The target was phosphoribosylanthranilate isomerase from Spirosomataceae.

Target sequence: MLKKEVLVNGISNLSDARYCAGMFVDYLCFELNADHPDFIPVEKMVEIKNWVSGPKIGGRISNWPEELTNEQWQDLGLDFIIIDDISLINASRARVGELFFEVKESSDTQDLDNFEHILISDDSLVGQINHASLFVGGNIGLDNLEEKVENEAIKGLALKGNHEDKPGESKYEDLMDVLEALEEED

Starting minibinder: MKIYIEKLEDGGRNDYMAEVDEKDLEKLYEHLKDGEKPEEDGVTYEVTLNFKGKDYDLDLILEKDGEDSHLFVKPVDSDLEEVKKVFEEIFSN

Co-folded model of the target and the binder:
């Protein structure tokens, strides 16, 4: 079990998804926006989803693609969606049961009770967000992890999948090291 | 080339990992009835494995990660311990 709830963004392959499930990660999130470098086609997400049990499975959506109907989205059985535009609420509610809203600026704090969860990547927003389910991402590493775990205003952490070979990301984005540090000791 | 086989009971919570080379993998494939062997990355294959006259329905998926490959195995309606013993016996010969 983990010391905090965990969401992992940017899952791109089955091995990472199954590793996260084995580590009791709570939410696995696929990047579904075609313009994003970590984009995963829906068909690949579905194959991975069919081989994973335990975590809730969802995606990031900034603009719902037109290729699938509402019924087809519902049939995928996604558990949640992360959105960053309040105008997407109705379309998203038609397709999934849980919504994360990503707050990027303090001015985005209206109507937060419309969402099951709030996600921020800027630690300075923690004191400005009053919500029962606040997830904090951004620069999470071993040097600041204990502080976030001890903060009762933070319900969960949003980590990045670090399967990509990108310069500079391996130092802070070694998912395995962070998840091992979050394991409850007994 | 080595291919890693992981058998998962509960979607990642009870992993079984076997490290096999291509020759051992070919022994496994020799027991497949009429099913396609998993060659395409990220595609689920529904296969039937025959061993000593008994059929085992399995789902297989191959994941290629650079020069490493993982083969994931999910028994459909067979006991996982029995399937594990079958795999062990196939690889022993």

All structures and binding effects described here were computed, and none was measured.

Once L8→Y, G11→F and G42→N were in the binder, predicted affinity was lower. F11 reached target F24 and G54, and N42 lay against target K44, but Y8 gave up the leucine's contact with target R18. Binder R13 also came close to that arginine, so repulsion may have offset the added packing. The starting design stayed the reference.

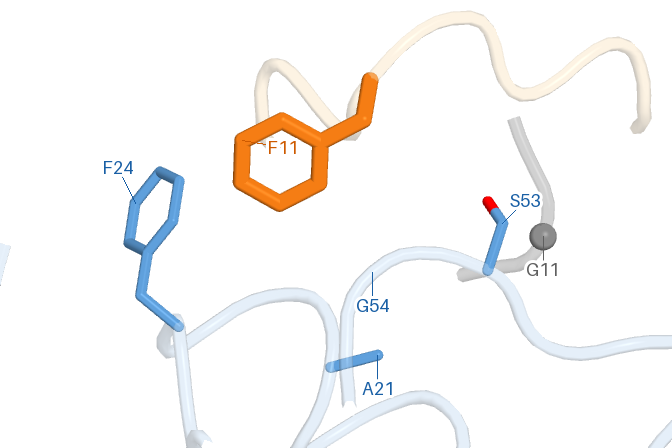
G11→F near target A21, F24, S53 and G54, with the old binder overlaid on the new pose (old side chain gray, new orange, target blue). Throughout, dashed lines are the polar contacts of just the one model drawn; some don't hold up in repeat predictions, and the text doesn't count them.

Carrying L8→Y, G12→Q and D65→Y, the binder was predicted to bind better than the reference. D65 had made no lasting contact, whereas Y65 rested against target S15, D16 and Y172 and hydrogen-bonded to D16. A neutral hydrogen-bond donor plausibly suited that acidic spot better than another carboxylate. The pose also moved, with Y8 meeting target W51 and binder D10 bonding to target S53, while Q12 only grazed target G22. No replacement could be credited alone, and all three were kept.

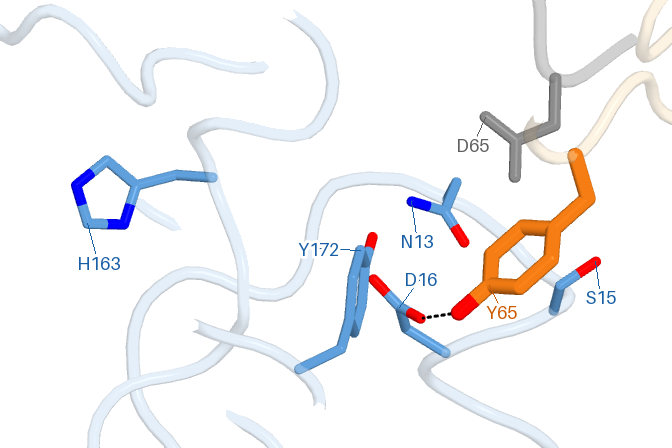
D65→Y with target N13, S15, D16, H163 and Y172.

When K23→E, V43→N and I61→F were applied, computed binding went up. F61 kept the isoleucine's contacts with target L14 and W51 and extended to E47, so the larger ring may have covered this mostly hydrophobic patch better. N43 made only glancing contact, and E23 stayed off the interface. Target R18 also gained a salt bridge from binder E6 and a hydrogen bond from binder N14. This variant became the reference.

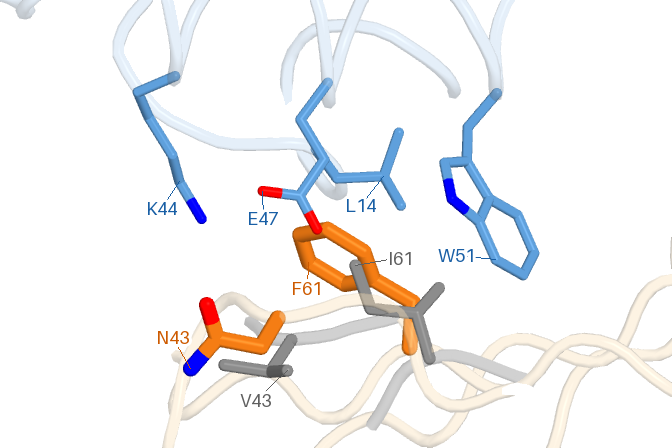
I61→F and V43→N with target L14, K44, E47 and W51.

Introducing G11→Y, F61→M and E63→N sharply lowered predicted binding. Y11 added packing around target F24, and M61 touched the same residues as the phenylalanine. The shorter N63 still bonded to the side chain of target S15, but lost the glutamate's hydrogen bonds to the backbone of target L14 and S15. A carboxylate is well suited to backbone NH groups at the start of a helix, making that loss a likely cause. The pose shifted too, and the variant was dropped.

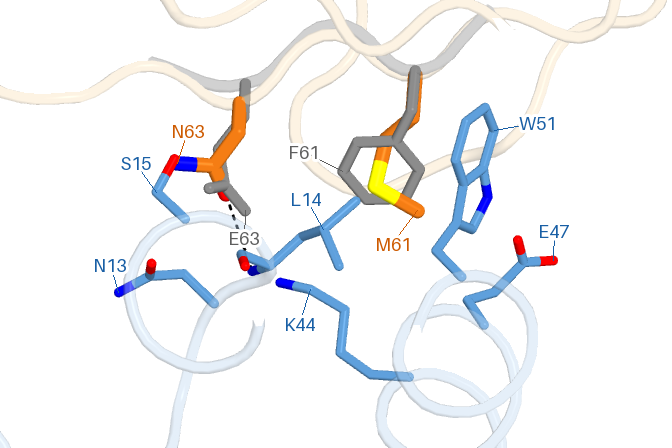
F61→M and E63→N with target N13, L14, S15, E47 and W51.

Following D59→M and H70→T, modelled binding was reduced, so the reference stood. M59 lay against target W51, as the aspartate had. T70 lost the histidine's hydrogen bond to target S15, and binder Y65 lost both its packing there and its bond to target D16. The histidine may have helped organize this polar cluster.

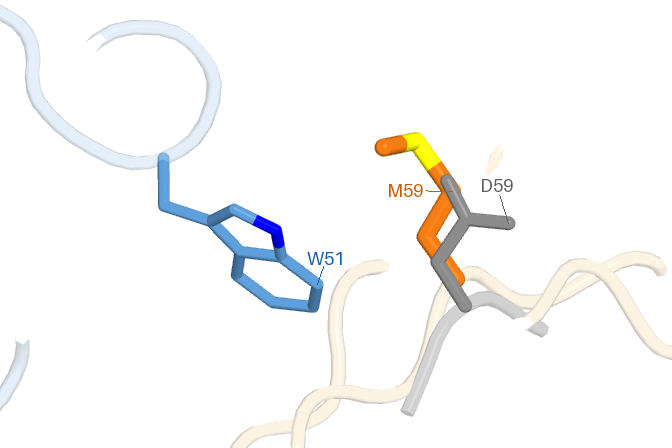
D59→M beside target W51.

With Q12→E and Y65→R in the sequence, expected affinity was lower. E12 had no stable partner, and R65 merely brushed target N13 and S15, without the tyrosine's packing or its bond to target D16. In the altered pose, a new salt bridge from binder D15 to target R18 apparently did not compensate. Neither replacement was kept.

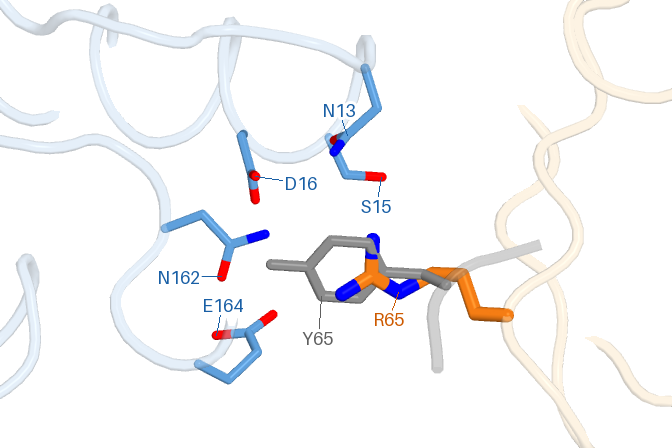
Y65→R with target N13, S15, D16, N162 and E164.

A variant carrying G66→Y and H70→T was predicted to bind far worse than the reference and was set aside. Y66 reached the target loop from D165 to P167, which the glycine had not engaged. Yet T70 again lost the bond to target S15, and binder Y65 again slipped off that serine. Replacing a flexible loop glycine may also have strained the binder.

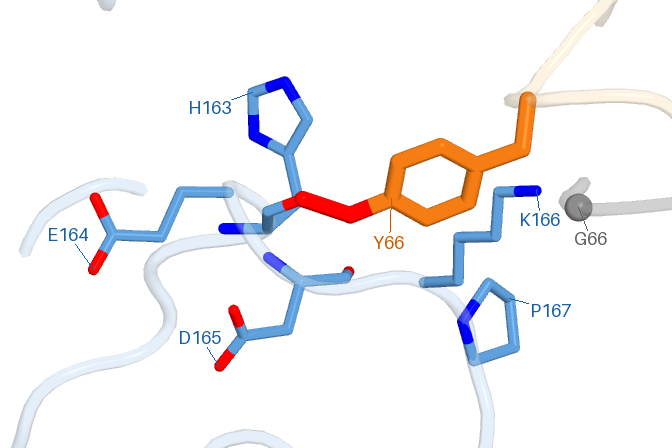
G66→Y beside target residues H163 through P167.

When R13→S, N43→L and F61→K were applied, computed binding fell steeply. S13 lost the arginine's backbone hydrogen bond to target G22 and its salt bridge to target E183, while L43 stayed peripheral. K61 paired with target E47 but placed a charge against target L14 and W51, probably an unfavorable setting. The pose moved, and binder G42 and T44 lost backbone bonds to the target. The reference was unchanged.

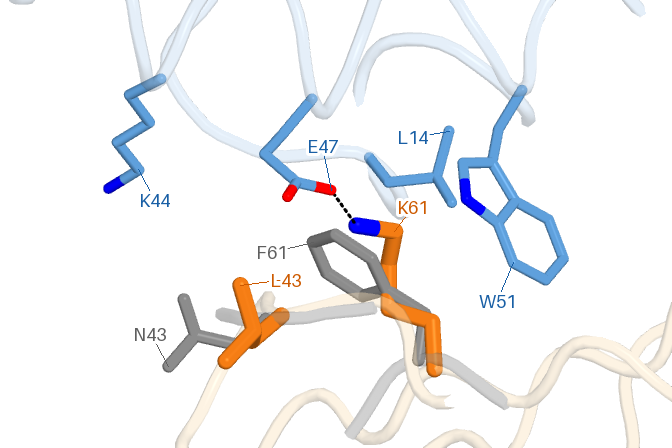
F61→K and N43→L with target L14, K44, E47 and W51.

Introducing D10→S and Y65→R lowered predicted binding. Position 10 remained marginal, but this time R65 formed salt bridges with target D16 and E164 and a hydrogen bond to target N13. The ring's packing was gone, however, as was the bond from binder H70 to target S15. Charge pairing seemed an inadequate substitute, and the variant was discarded.

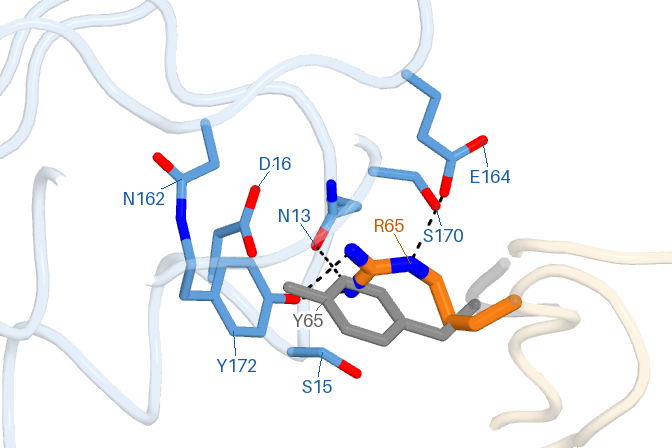
Y65→R with target N13, S15, D16, E164 and Y172.

Following K7→Y and E26→K, modelled binding was enhanced, and both replacements entered the reference. The contacts did not really explain why. Y7 only skimmed target R18, and position 26 remained away from the interface. Binder H70 gained packing against target S15, while binder N14 lost its bond to target R18.

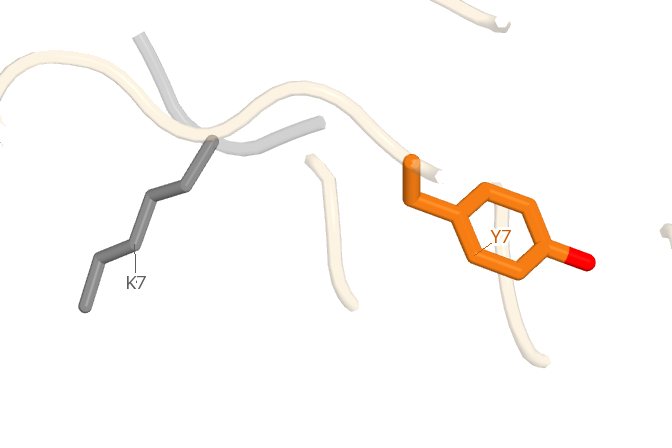
K7→Y, with the old binder overlaid on the new pose and no target residue near enough to draw.

Once T44→Y, E63→K and K74→P were in place, predicted affinity was far lower. No reliable pose emerged, so only the old contacts offered clues. T44 had hydrogen-bonded to target E47 and W51, E63 had held target L14 and S15, and K74 had bonded to the backbone of target N50 while lying against W51. Added bulk, a reversed charge or a proline in a strand could each have been disruptive. None was carried forward.

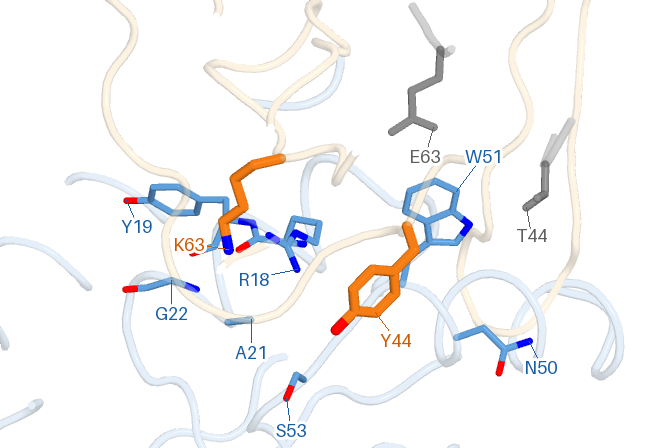
E63→K and T44→Y overlaid on the reference pose, with target R18, Y19, N50, W51 and S53.

Carrying Y65→F and H70→Y, the binder was expected to bind worse than the reference, which stayed in place. F65 lay against target N13 and S15 but had no hydroxyl to offer target D16. The bulkier Y70 lost the hydrogen bond to target S15. Aromatic rings alone were apparently not enough here.

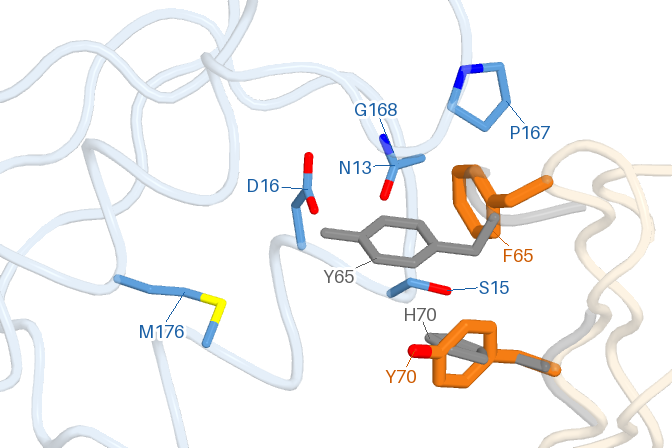
Y65→F and H70→Y with target N13, S15, D16 and P167.

When E6→D, L60→E and G66→D were applied, computed binding dropped drastically, and the binder could not be placed with confidence. E6 had formed a salt bridge with target R18, which a shorter aspartate might not reach. L60 and G66 had hardly met the target, so any harm there may have come through the binder's fold, especially from putting a charge in place of a strand leucine. The variant was dropped.

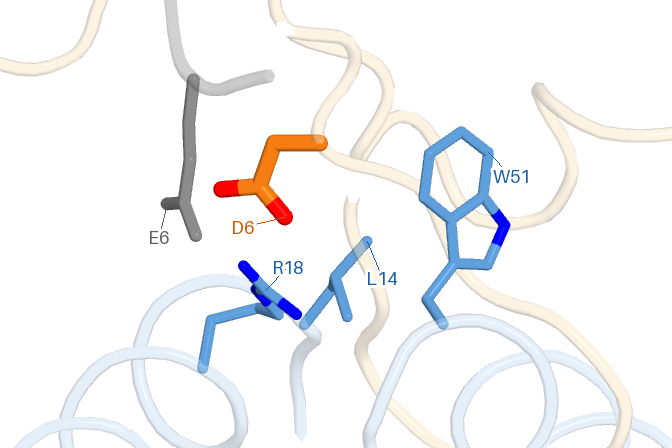
E6→D overlaid on the reference pose, with target L14, R18 and W51.

Introducing D15→A, E30→K and Y65→L lowered predicted binding. Binder positions 15 and 30 made little or no contact before or after. L65 met target N13 but gave up the tyrosine's contacts with target S15, D16 and P167, and binder H70 lost its bond to S15. This again suggested a preference for tyrosine, and the reference was retained.

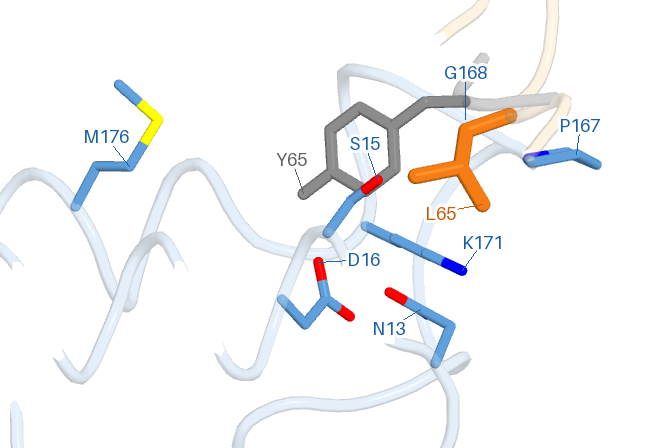
Y65→L with target N13, S15, D16 and P167.

Following R13→Y and E63→Q, modelled binding was greatly reduced, and neither was kept. R13 had stretched across target A21, F24 and G54, its backbone bonded to that of G22, whereas Y13 simply leaned on G22. Q63 retained the bond to the backbone of target L14 but lost those to S15, probably because an amide cannot fully replace a carboxylate as an acceptor.

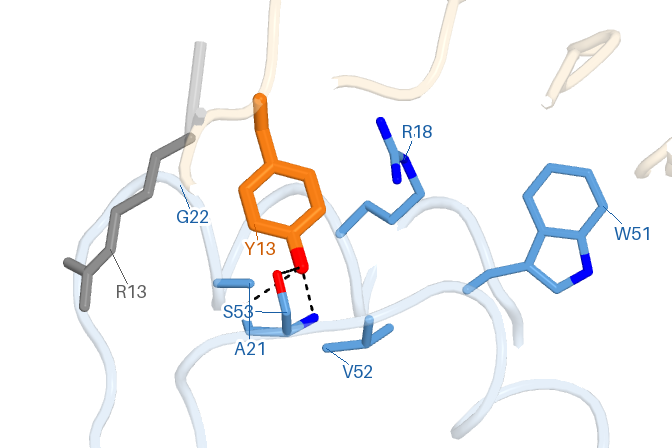
R13→Y with target R18, A21, G22, W51 and S53, the old binder overlaid on the new pose.

The best design overall carried K7→Y, L8→Y, G12→Q, K23→E, E26→K, V43→N, I61→F and D65→Y, and was predicted to bind far better than the start, with a confidently modelled interface.

Final sequence: MKIYIEYYEDGQRNDYMAEVDEEDLKKLYEHLKDGEKPEEDGNTYEVTLNFKGKDYDLDLFLEKYGEDSHLFVKPVDSDLEEVKKVFEEIFSN

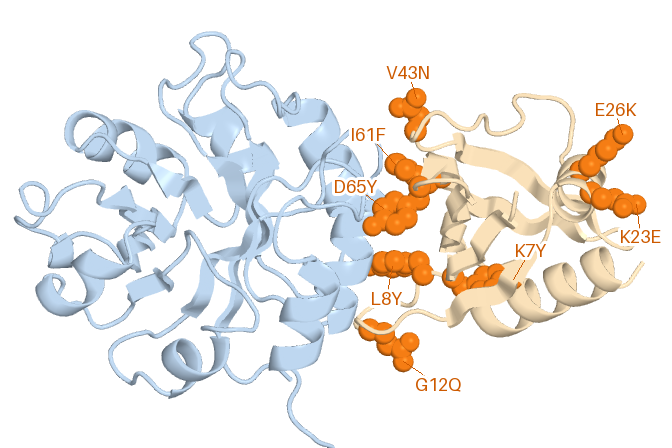
The final complex, with the target pale blue, the binder pale orange and side chains that differ from the start as orange spheres.

Because replacements always came in groups, the preferences at single positions remained inferences. The predictions favored covering target L14 and W51 with hydrophobic rings, here binder F61 and F72, with binder Y8, D59 and K74 around the tryptophan and a small hydroxyl side chain, T44, bonding to target E47 and W51. From target L14 to D16 they favored precise hydrogen bonding by a glutamate at binder position 63, a tyrosine at 65 and a histidine at 70. Long charged side chains completed the interface, with binder E6 facing target R18 and binder R13 lying across target A21 and F24.

The predictions disfavored variants that shortened, neutralized or reversed binder E63, replaced R13, Y65 or H70, put a charge at 60 or 61, or placed a proline at 74. Extra contacts from aromatic replacements at binder G11 or G66 never came with better predicted binding in the combinations tried.